The target is a BON domain-containing protein from an uncultured Caudovirales phage.

Target sequence: MLAKRYALINADGVVVNCIVGALTPQQEQMILAAENSINGATQILGVEADTAMWIGGSYTDGAFIAPPAPEPLPEPLPEVITEPEI

Starting nanobody, numbered sequentially along the chain: QVQLQESGGGLVQAGGSLRLSCAASGSIFGFDFMGWYRQAPGKQRELVAVIFDDVTVYADSVKGRFTISRDNAKNTVYLQMDSLRPEDTAVYYCNAGSFGPIRMEYWGQGTQVTVSS

Backbone model:
Amino acid sequence: MLAKRYALINADGVVVNCIVGALTPQQEQMILAAENSINGATQILGVEADTAMWIGGSYTDGAFIAPPAPEPLPEPLPEVITEPEI
Amino acid sequence: QVQLQESGGGLVQAGGSLRLSCAASGSIFGFDFMGWYRQAPGKQRELVAVIFDDVTVYADSVKGRFTISRDNAKNTVYLQMDSLRPEDTAVYYCNAGSFGPIRMEYWGQGTQVTVSS
């Protein structure tokens, strides 16, 4: 089967996004250009549907490497953290 | 001068639904693609969904819960968001553009979506 998922990878080899779809080469380049302007992606890589990959992980030597284990995250509150206006 | 106008954001409980809309004005040509991106606090903006004439693309995290569609007659793109989770909280941005000799791309100002537990 052709690729049905893609990794977007930046110049440092960091996976910055993962998407689902089946794209033509032109559509791949459109997605890559948009991601480049937003998060610096320089590569869009088609992968098998069950490939393990992680946003924040790495792509090195043809392999995906998991990011460090996520730990207690300070959840940034959406708009709800309103600074008292002075 | 093309303008994208977003609407439909707001506050919703987890498990709920919202439908975002983005209408384009100022263009007599259709777009080759329209889409939605989002930016959560402390994170980079990320693709949510993009629709081309013949195919759709979704971020892994929203596949099966969000549906992108477009109405060519209204030059409008929609994002139906079902089974919302607190991690879907973000500013959602509309995007549209065209292929061709000169690639054209436009962005909306963003609409806030907040999902409470």

Nothing here has been tested at the bench: all structures and effects on binding are computed predictions.

## Trial 1: position 97

Replacing G with R at position 97, in CDR3, greatly increases predicted affinity. Glycine has no side chain and makes no lasting contact. Arginine reaches a target helix, lying against A34 and hydrogen-bonding to S37, while binder F33 and L47 gain contacts with target A34 and E35. A long, positively charged side chain seems to suit this site, and the variant becomes the running best.

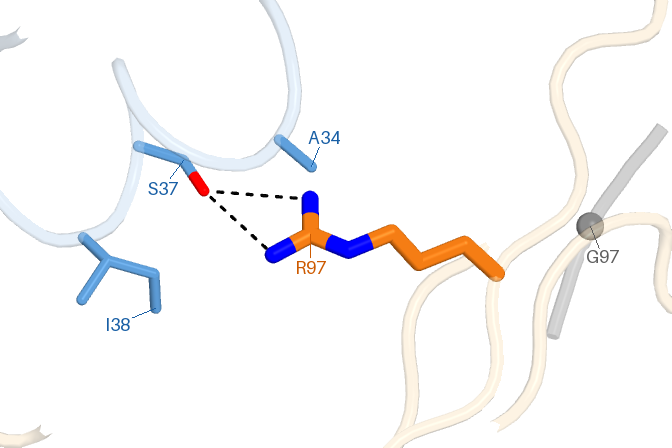
G to R at position 97 beside target A34, S37 and I38, with the old residue gray, the new one orange and the target's residues blue. Only one of the repeated predictions is pictured each time, with dashes for its possible hydrogen bonds; the description keeps to bonds found in a majority of the models.

## Trial 2: position 53

Changing D to Y at position 53, in CDR2, leaves predicted binding about the same. Aspartate only grazes target Q27 and M30, and the aromatic ring finds no stable partner, although binder F52 gains a contact with target L23. The replacement is not kept.

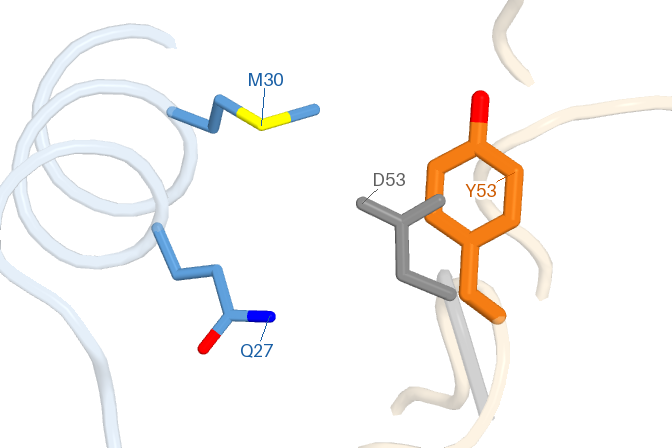
D to Y at position 53, with target Q27 and M30.

## Trial 3: positions 53 and 55

Together, D to R at position 53 and V to A at position 55 are predicted to improve binding. Neither CDR2 residue gains a firm contact. R53 has no steady partner, and A55 only brushes target A22, L23 and Q27, where valine rested against Q27. Elsewhere, binder D32 and F33 gain contacts with target M30, and binder V50 with target I31, while binder D60 loses its contact with target V20. The benefit may be indirect and cannot be assigned to either replacement. Both are carried forward.

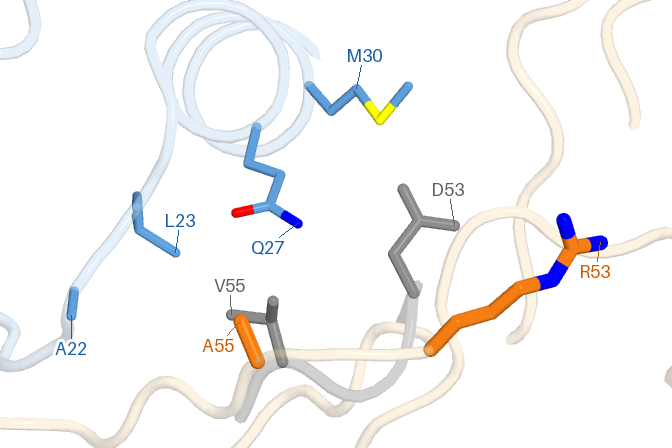
D to R at position 53 and V to A at position 55, with target A22, L23, Q27 and M30.

## Trial 4: positions 32 and 33

Predicted affinity hardly moves with D to E at position 32 and F to Y at position 33, both in CDR1. Glutamate has a looser hold on target M30 than aspartate, while tyrosine keeps the ring's contacts with target M30 and A34 and adds I31. These conservative changes may offset each other or simply matter little. Neither is kept.

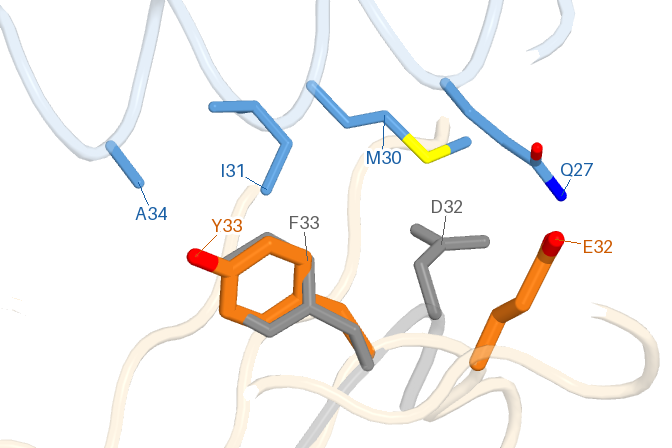
D to E at position 32 and F to Y at position 33, with target Q27, M30, I31 and A34.

## Trial 5: position 58

Replacing Y with P at position 58, in CDR2, is predicted to impair binding severely. The backbone of Y58 hydrogen-bonds to that of V20 in a target strand, whereas the proline variant cannot be placed reliably on the target. Proline lacks an amide hydrogen and restricts backbone shape, either of which could disrupt this pairing. Y58 stays.

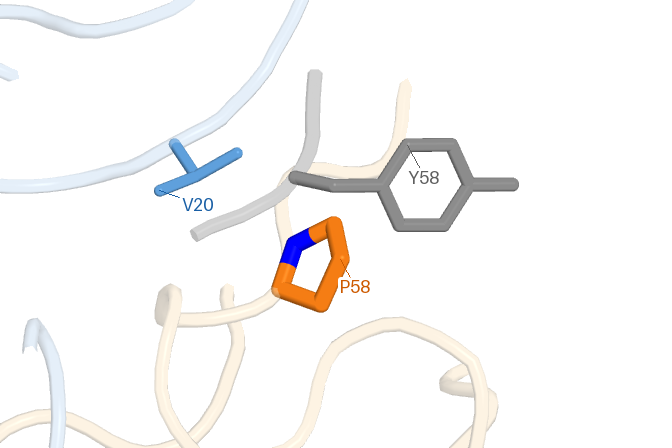
Y to P at position 58, with target V20.

## Trial 6: positions 58 and 59

With Y to H at position 58 and A to D at position 59, the nanobody is expected to be a much weaker binder. Before the change, Y58 bonds to the backbone of target V20, and A59 lightly touches target C18 and I19. Afterward, no dependable binding arrangement emerges. A charge beside these nonpolar residues could be costly, as could losing the tyrosine ring, but the effects cannot be separated. Both replacements are discarded.

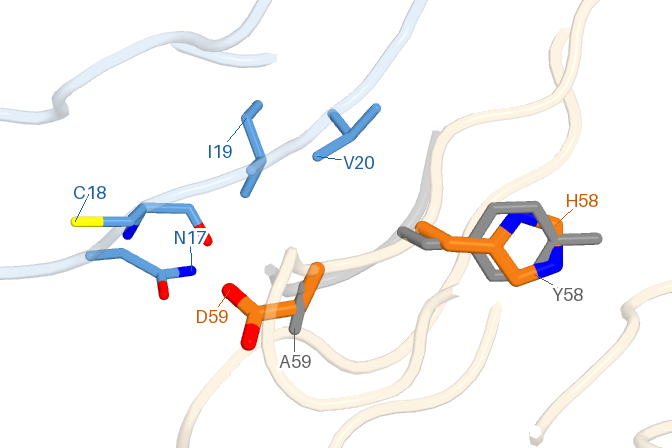
Y to H at position 58 and A to D at position 59, laid onto the earlier design's pose, with target N17, C18, I19 and V20.

## Trial 7: position 97

Predicted affinity decreases sharply on changing R to Q at position 97. The shorter, neutral glutamine loses the hydrogen bond to target S37 and only skims A34. Binder F33 gains a contact with target I31, but binder F52 loses target L23, and binder D54 no longer hydrogen-bonds to target Q27. Polarity alone appears insufficient at position 97, so arginine remains.

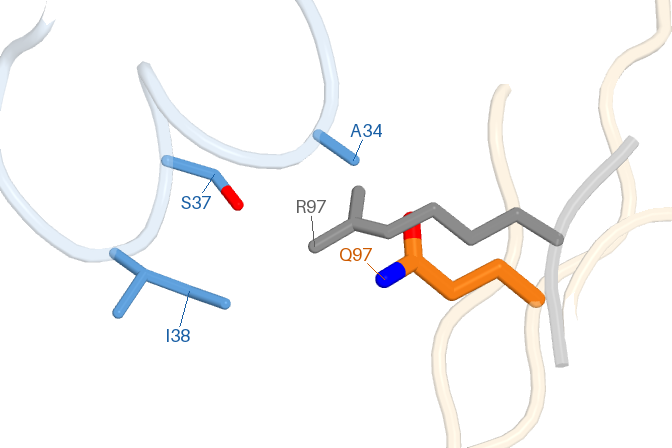
R to Q at position 97, with target A34, S37 and I38.

## Trial 8: position 52

Replacing F with V at position 52, in CDR2, is predicted to boost binding. Valine gives up the ring's contact with target L23, keeps those with Q27, M30 and I31, and adds a backbone hydrogen bond to Q27. Binder F33 and V57 now meet target I31, and binder R53 meets M30, while the F33 contact with M30 and the V50 contact with I31 fall away. A compact nonpolar residue probably lets the loop settle better against the helix. This variant becomes the running best.

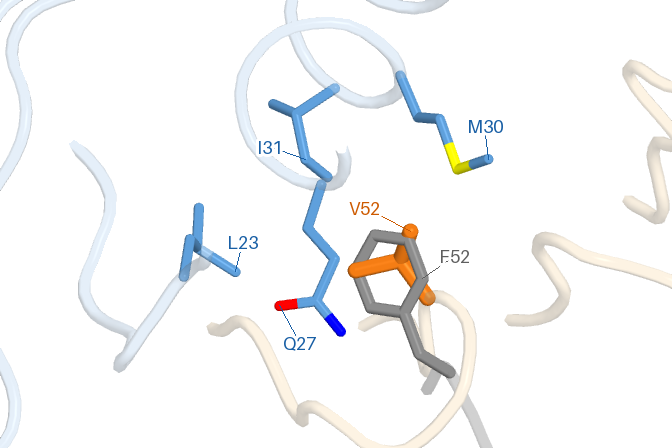
F to V at position 52, with target L23, Q27, M30 and I31.

## Trial 9: position 97

Changing R to I at position 97 is predicted to diminish binding. Isoleucine still meets target A34 but cannot hydrogen-bond to S37. Binder R103 now bonds to target S37 and the backbone of A33, and binder Y37 to target E35, while binder D60 loses target V20. The new bonds apparently do not make up for losing arginine, and the replacement is dropped.

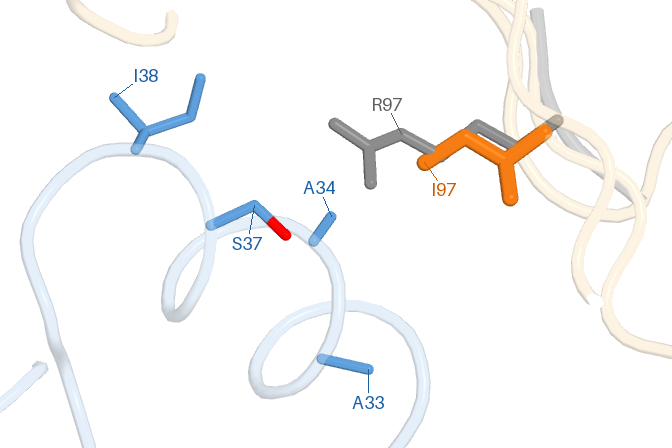
R to I at position 97, with target A33, A34, S37 and I38.

## Trial 10: position 57

A much weaker binder is expected from V to L at position 57, in CDR2. Valine nestles among target I19, L23 and I31, and leucine keeps these partners while adding V20. The contacts alone do not explain the loss. Possibly the longer side chain crowds this hydrophobic patch or strains the neighboring backbone pairing. V57 is retained.

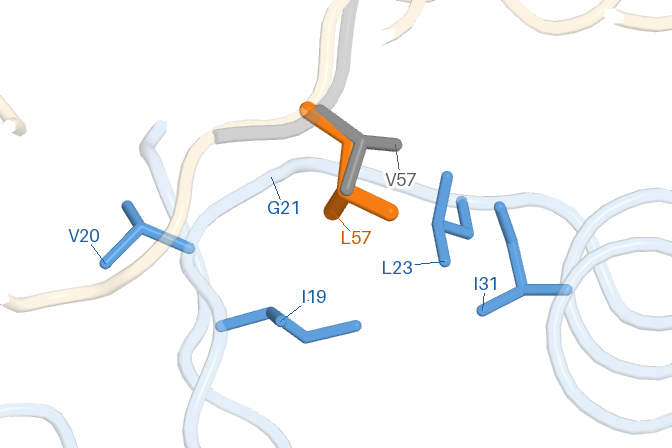
V to L at position 57, with target I19, V20, G21, L23 and I31.

## Trial 11: position 52

Replacing V with K at position 52 causes a large decrease in predicted affinity. Valine fits against target Q27, M30 and I31 and makes a backbone hydrogen bond to Q27, but the lysine variant has no well-defined placement. Both phenylalanine and valine are accommodated here, suggesting that a charge is unwelcome against the nonpolar M30 and I31. Valine stays.

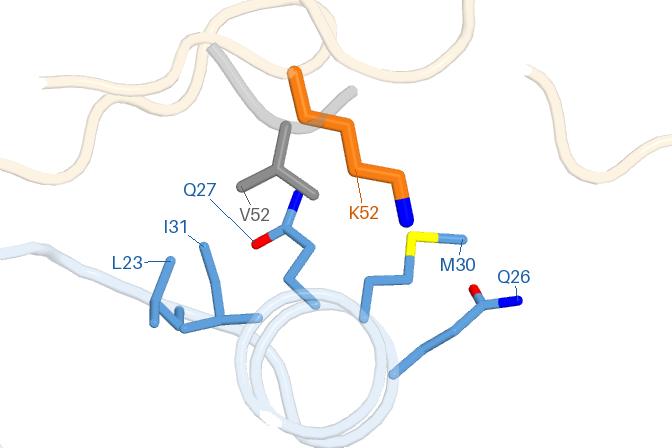
V to K at position 52, laid onto the earlier design's pose, with target L23, Q26, Q27, M30 and I31.

## Trial 12: position 50

Changing V to A at position 50, in CDR2, has little effect on predicted binding. In the running best, valine makes only glancing contact with target I31, so alanine has little to lose when it falls out of reach. Binder D60 also loses its contact with target V20. The running best is unchanged.

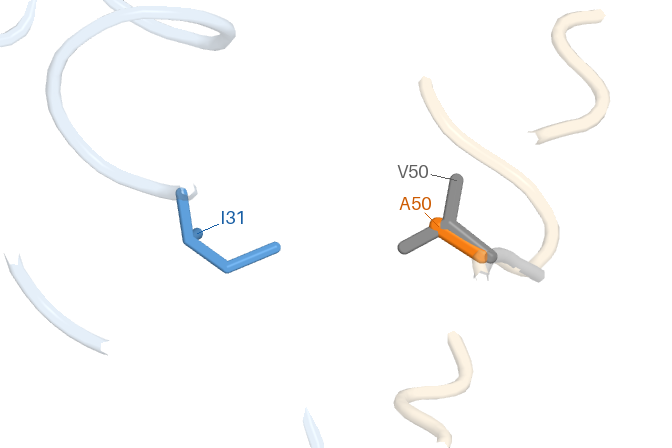
V to A at position 50, with target I31.

## Trial 13: position 97

With R to K at position 97, predicted affinity holds roughly steady. Lysine lies against target A34 but lacks the hydrogen bond to S37. That bond therefore seems dispensable, and the feature separating lysine and arginine from glutamine and isoleucine is positive charge. The target is acidic overall, which may explain the preference, although no salt bridge appears here. R97 remains.

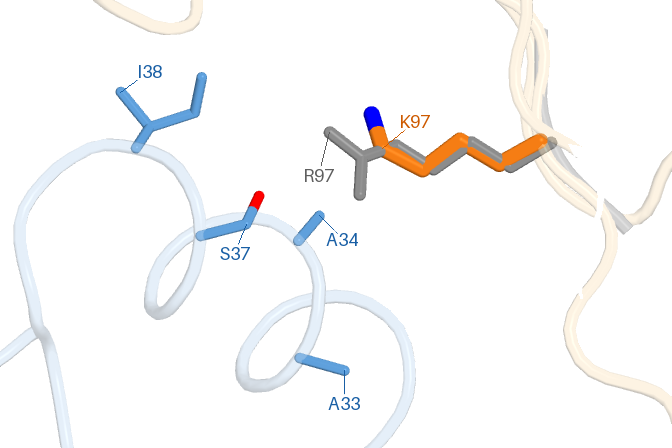
R to K at position 97, with target A33, A34, S37 and I38.

## Trial 14: position 99

Replacing F with I at position 99, in CDR3, is predicted to impair binding. Phenylalanine spans target M30 and A33, about a helical turn apart, whereas isoleucine reaches only M30. The broad ring probably covers this nonpolar surface better, and it is retained.

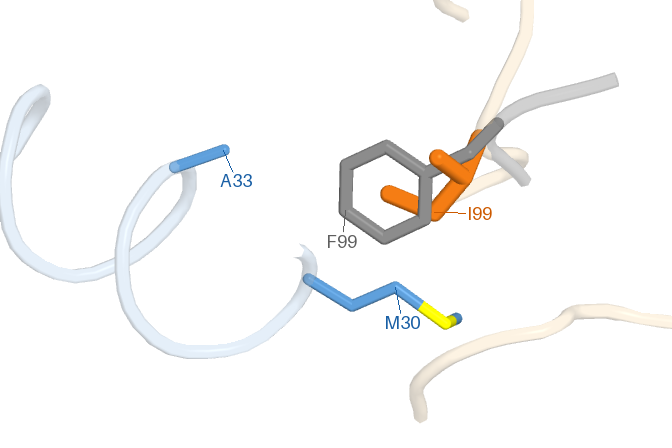
F to I at position 99, with target M30 and A33.

## Trial 15: position 59

The nanobody is expected to bind about as well with A to V at position 59. Alanine brushes target C18 and I19, and valine extends this light contact to N17, while binder D60 loses target V20. A little extra bulk seems tolerable but brings no clear gain, so alanine stays.

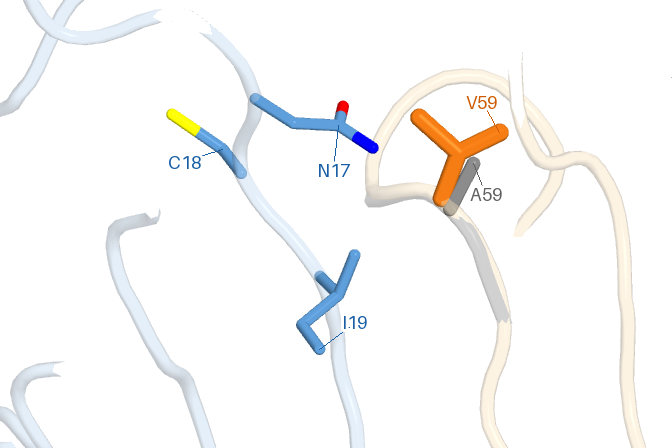
A to V at position 59, with target N17, C18 and I19.

## Trial 16: position 54

Changing D to E at position 54, in CDR2, leaves predicted affinity essentially unchanged. In the running best, aspartate is only in marginal contact with target Q27, and glutamate finds no lasting partner. Lengthening a peripheral side chain while keeping its charge seems to matter little. The replacement is not adopted.

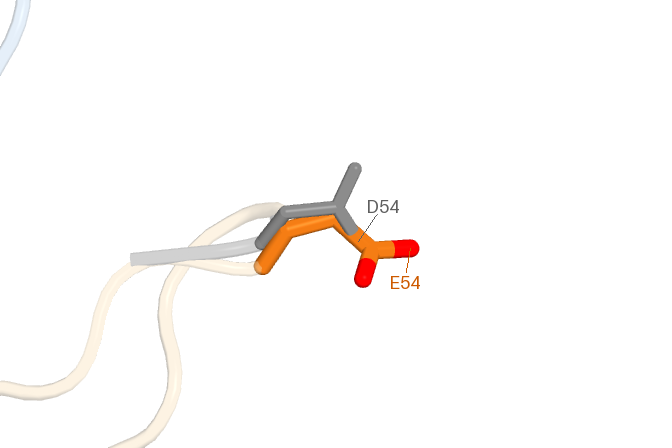
D to E at position 54, with no target residue close enough to be drawn.

## Trial 17: position 97

Replacing R with Y at position 97 is predicted to diminish binding greatly. Tyrosine keeps the contact with target A34 but makes no bond to S37, despite its hydroxyl group. Binder Y37 gains a hydrogen bond to target E35. Bulk appears to be no substitute for positive charge, and arginine is kept.

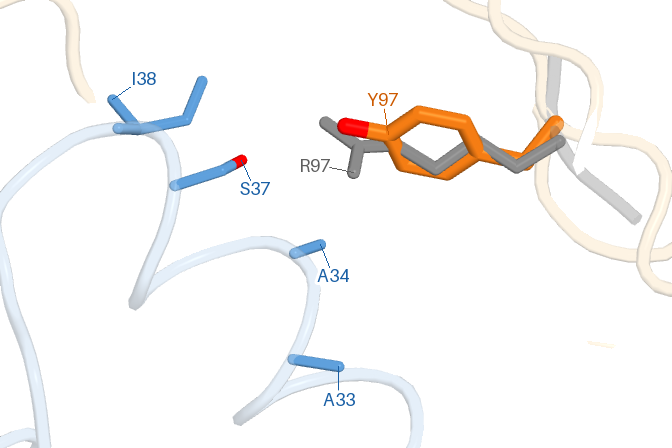
R to Y at position 97, with target A33, A34, S37 and I38.

## Trial 18: position 97

Predicted affinity decreases steeply with R to M at position 97. Methionine touches target A34 without bonding to S37, and binder R45 gains a contact with target I38. The comparison with lysine is instructive: both are long and flexible and both meet A34, yet only lysine matches arginine. This again points to charge, and R97 stays.

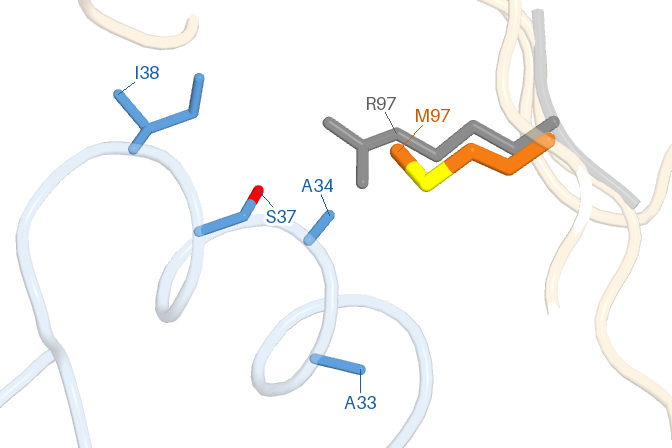
R to M at position 97, with target A33, A34, S37 and I38.

## Trial 19: position 59

Changing A to W at position 59 is expected to give a weaker binder. Tryptophan exchanges alanine's light contacts with target C18 and I19 for a hydrogen bond to N17. Since valine is tolerated, the much larger ring may crowd the backbone pairing on either side, at a cost the new bond does not repay. Alanine is retained.

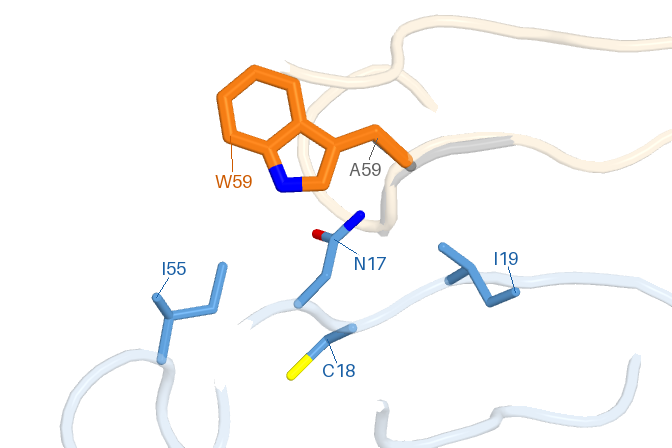
A to W at position 59, with target N17, C18, I19 and I55.

## The resulting design

The best design overall comes from trial 8. It carries F to V at position 52, D to R at position 53, V to A at position 55 and G to R at position 97. Its interface is modelled with confidence, and it is expected to be a much stronger binder than the starting nanobody.

Final sequence: QVQLQESGGGLVQAGGSLRLSCAASGSIFGFDFMGWYRQAPGKQRELVAVIVRDATVYADSVKGRFTISRDNAKNTVYLQMDSLRPEDTAVYYCNARSFGPIRMEYWGQGTQVTVSS

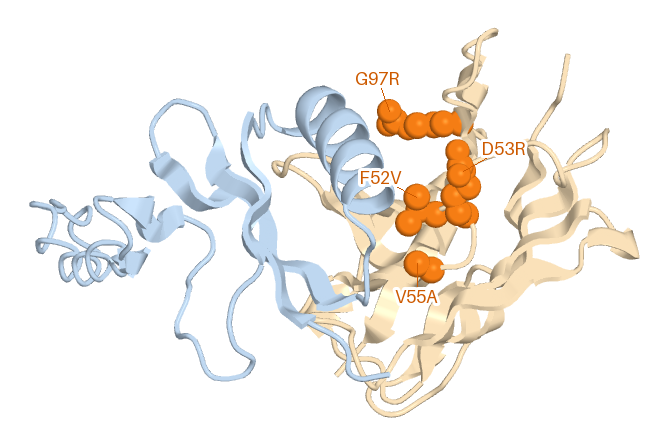
The whole final complex, with the target pale blue, the binder pale orange and the side chains that differ from the start as orange spheres.

## What this target wants from a binder

Along the target's strand, the predictions favor preserving the backbone pairing of binder Y58 with target V20 and of binder D60 with target C18. D60 also forms a salt bridge with target R5, though it was never varied. Nearby, they favor valine over leucine at position 57 and a small residue at 59. Proline at 58, tryptophan at 59, and the combination of H58 with D59 are best avoided.

On the helical surface, the predictions favor a compact nonpolar residue at position 52, against target Q27, M30 and I31, and strongly disfavor lysine there. They prefer an aromatic ring at 99, across target M30 and A33. Position 97, beside target A34 and S37, calls for arginine or lysine, as every neutral residue tried there lowers predicted affinity.

R53 and A55 are favored as a pair, while the replacements tried at positions 32, 33, 50 and 54 make little predicted difference. The untested framework residues Y37, Q44, L47, K63 and W107 complete the modelled interface, touching target V20, E35, I38 and N39. Throughout, fit and charge appear to be better guides to predicted binding than added contacts alone.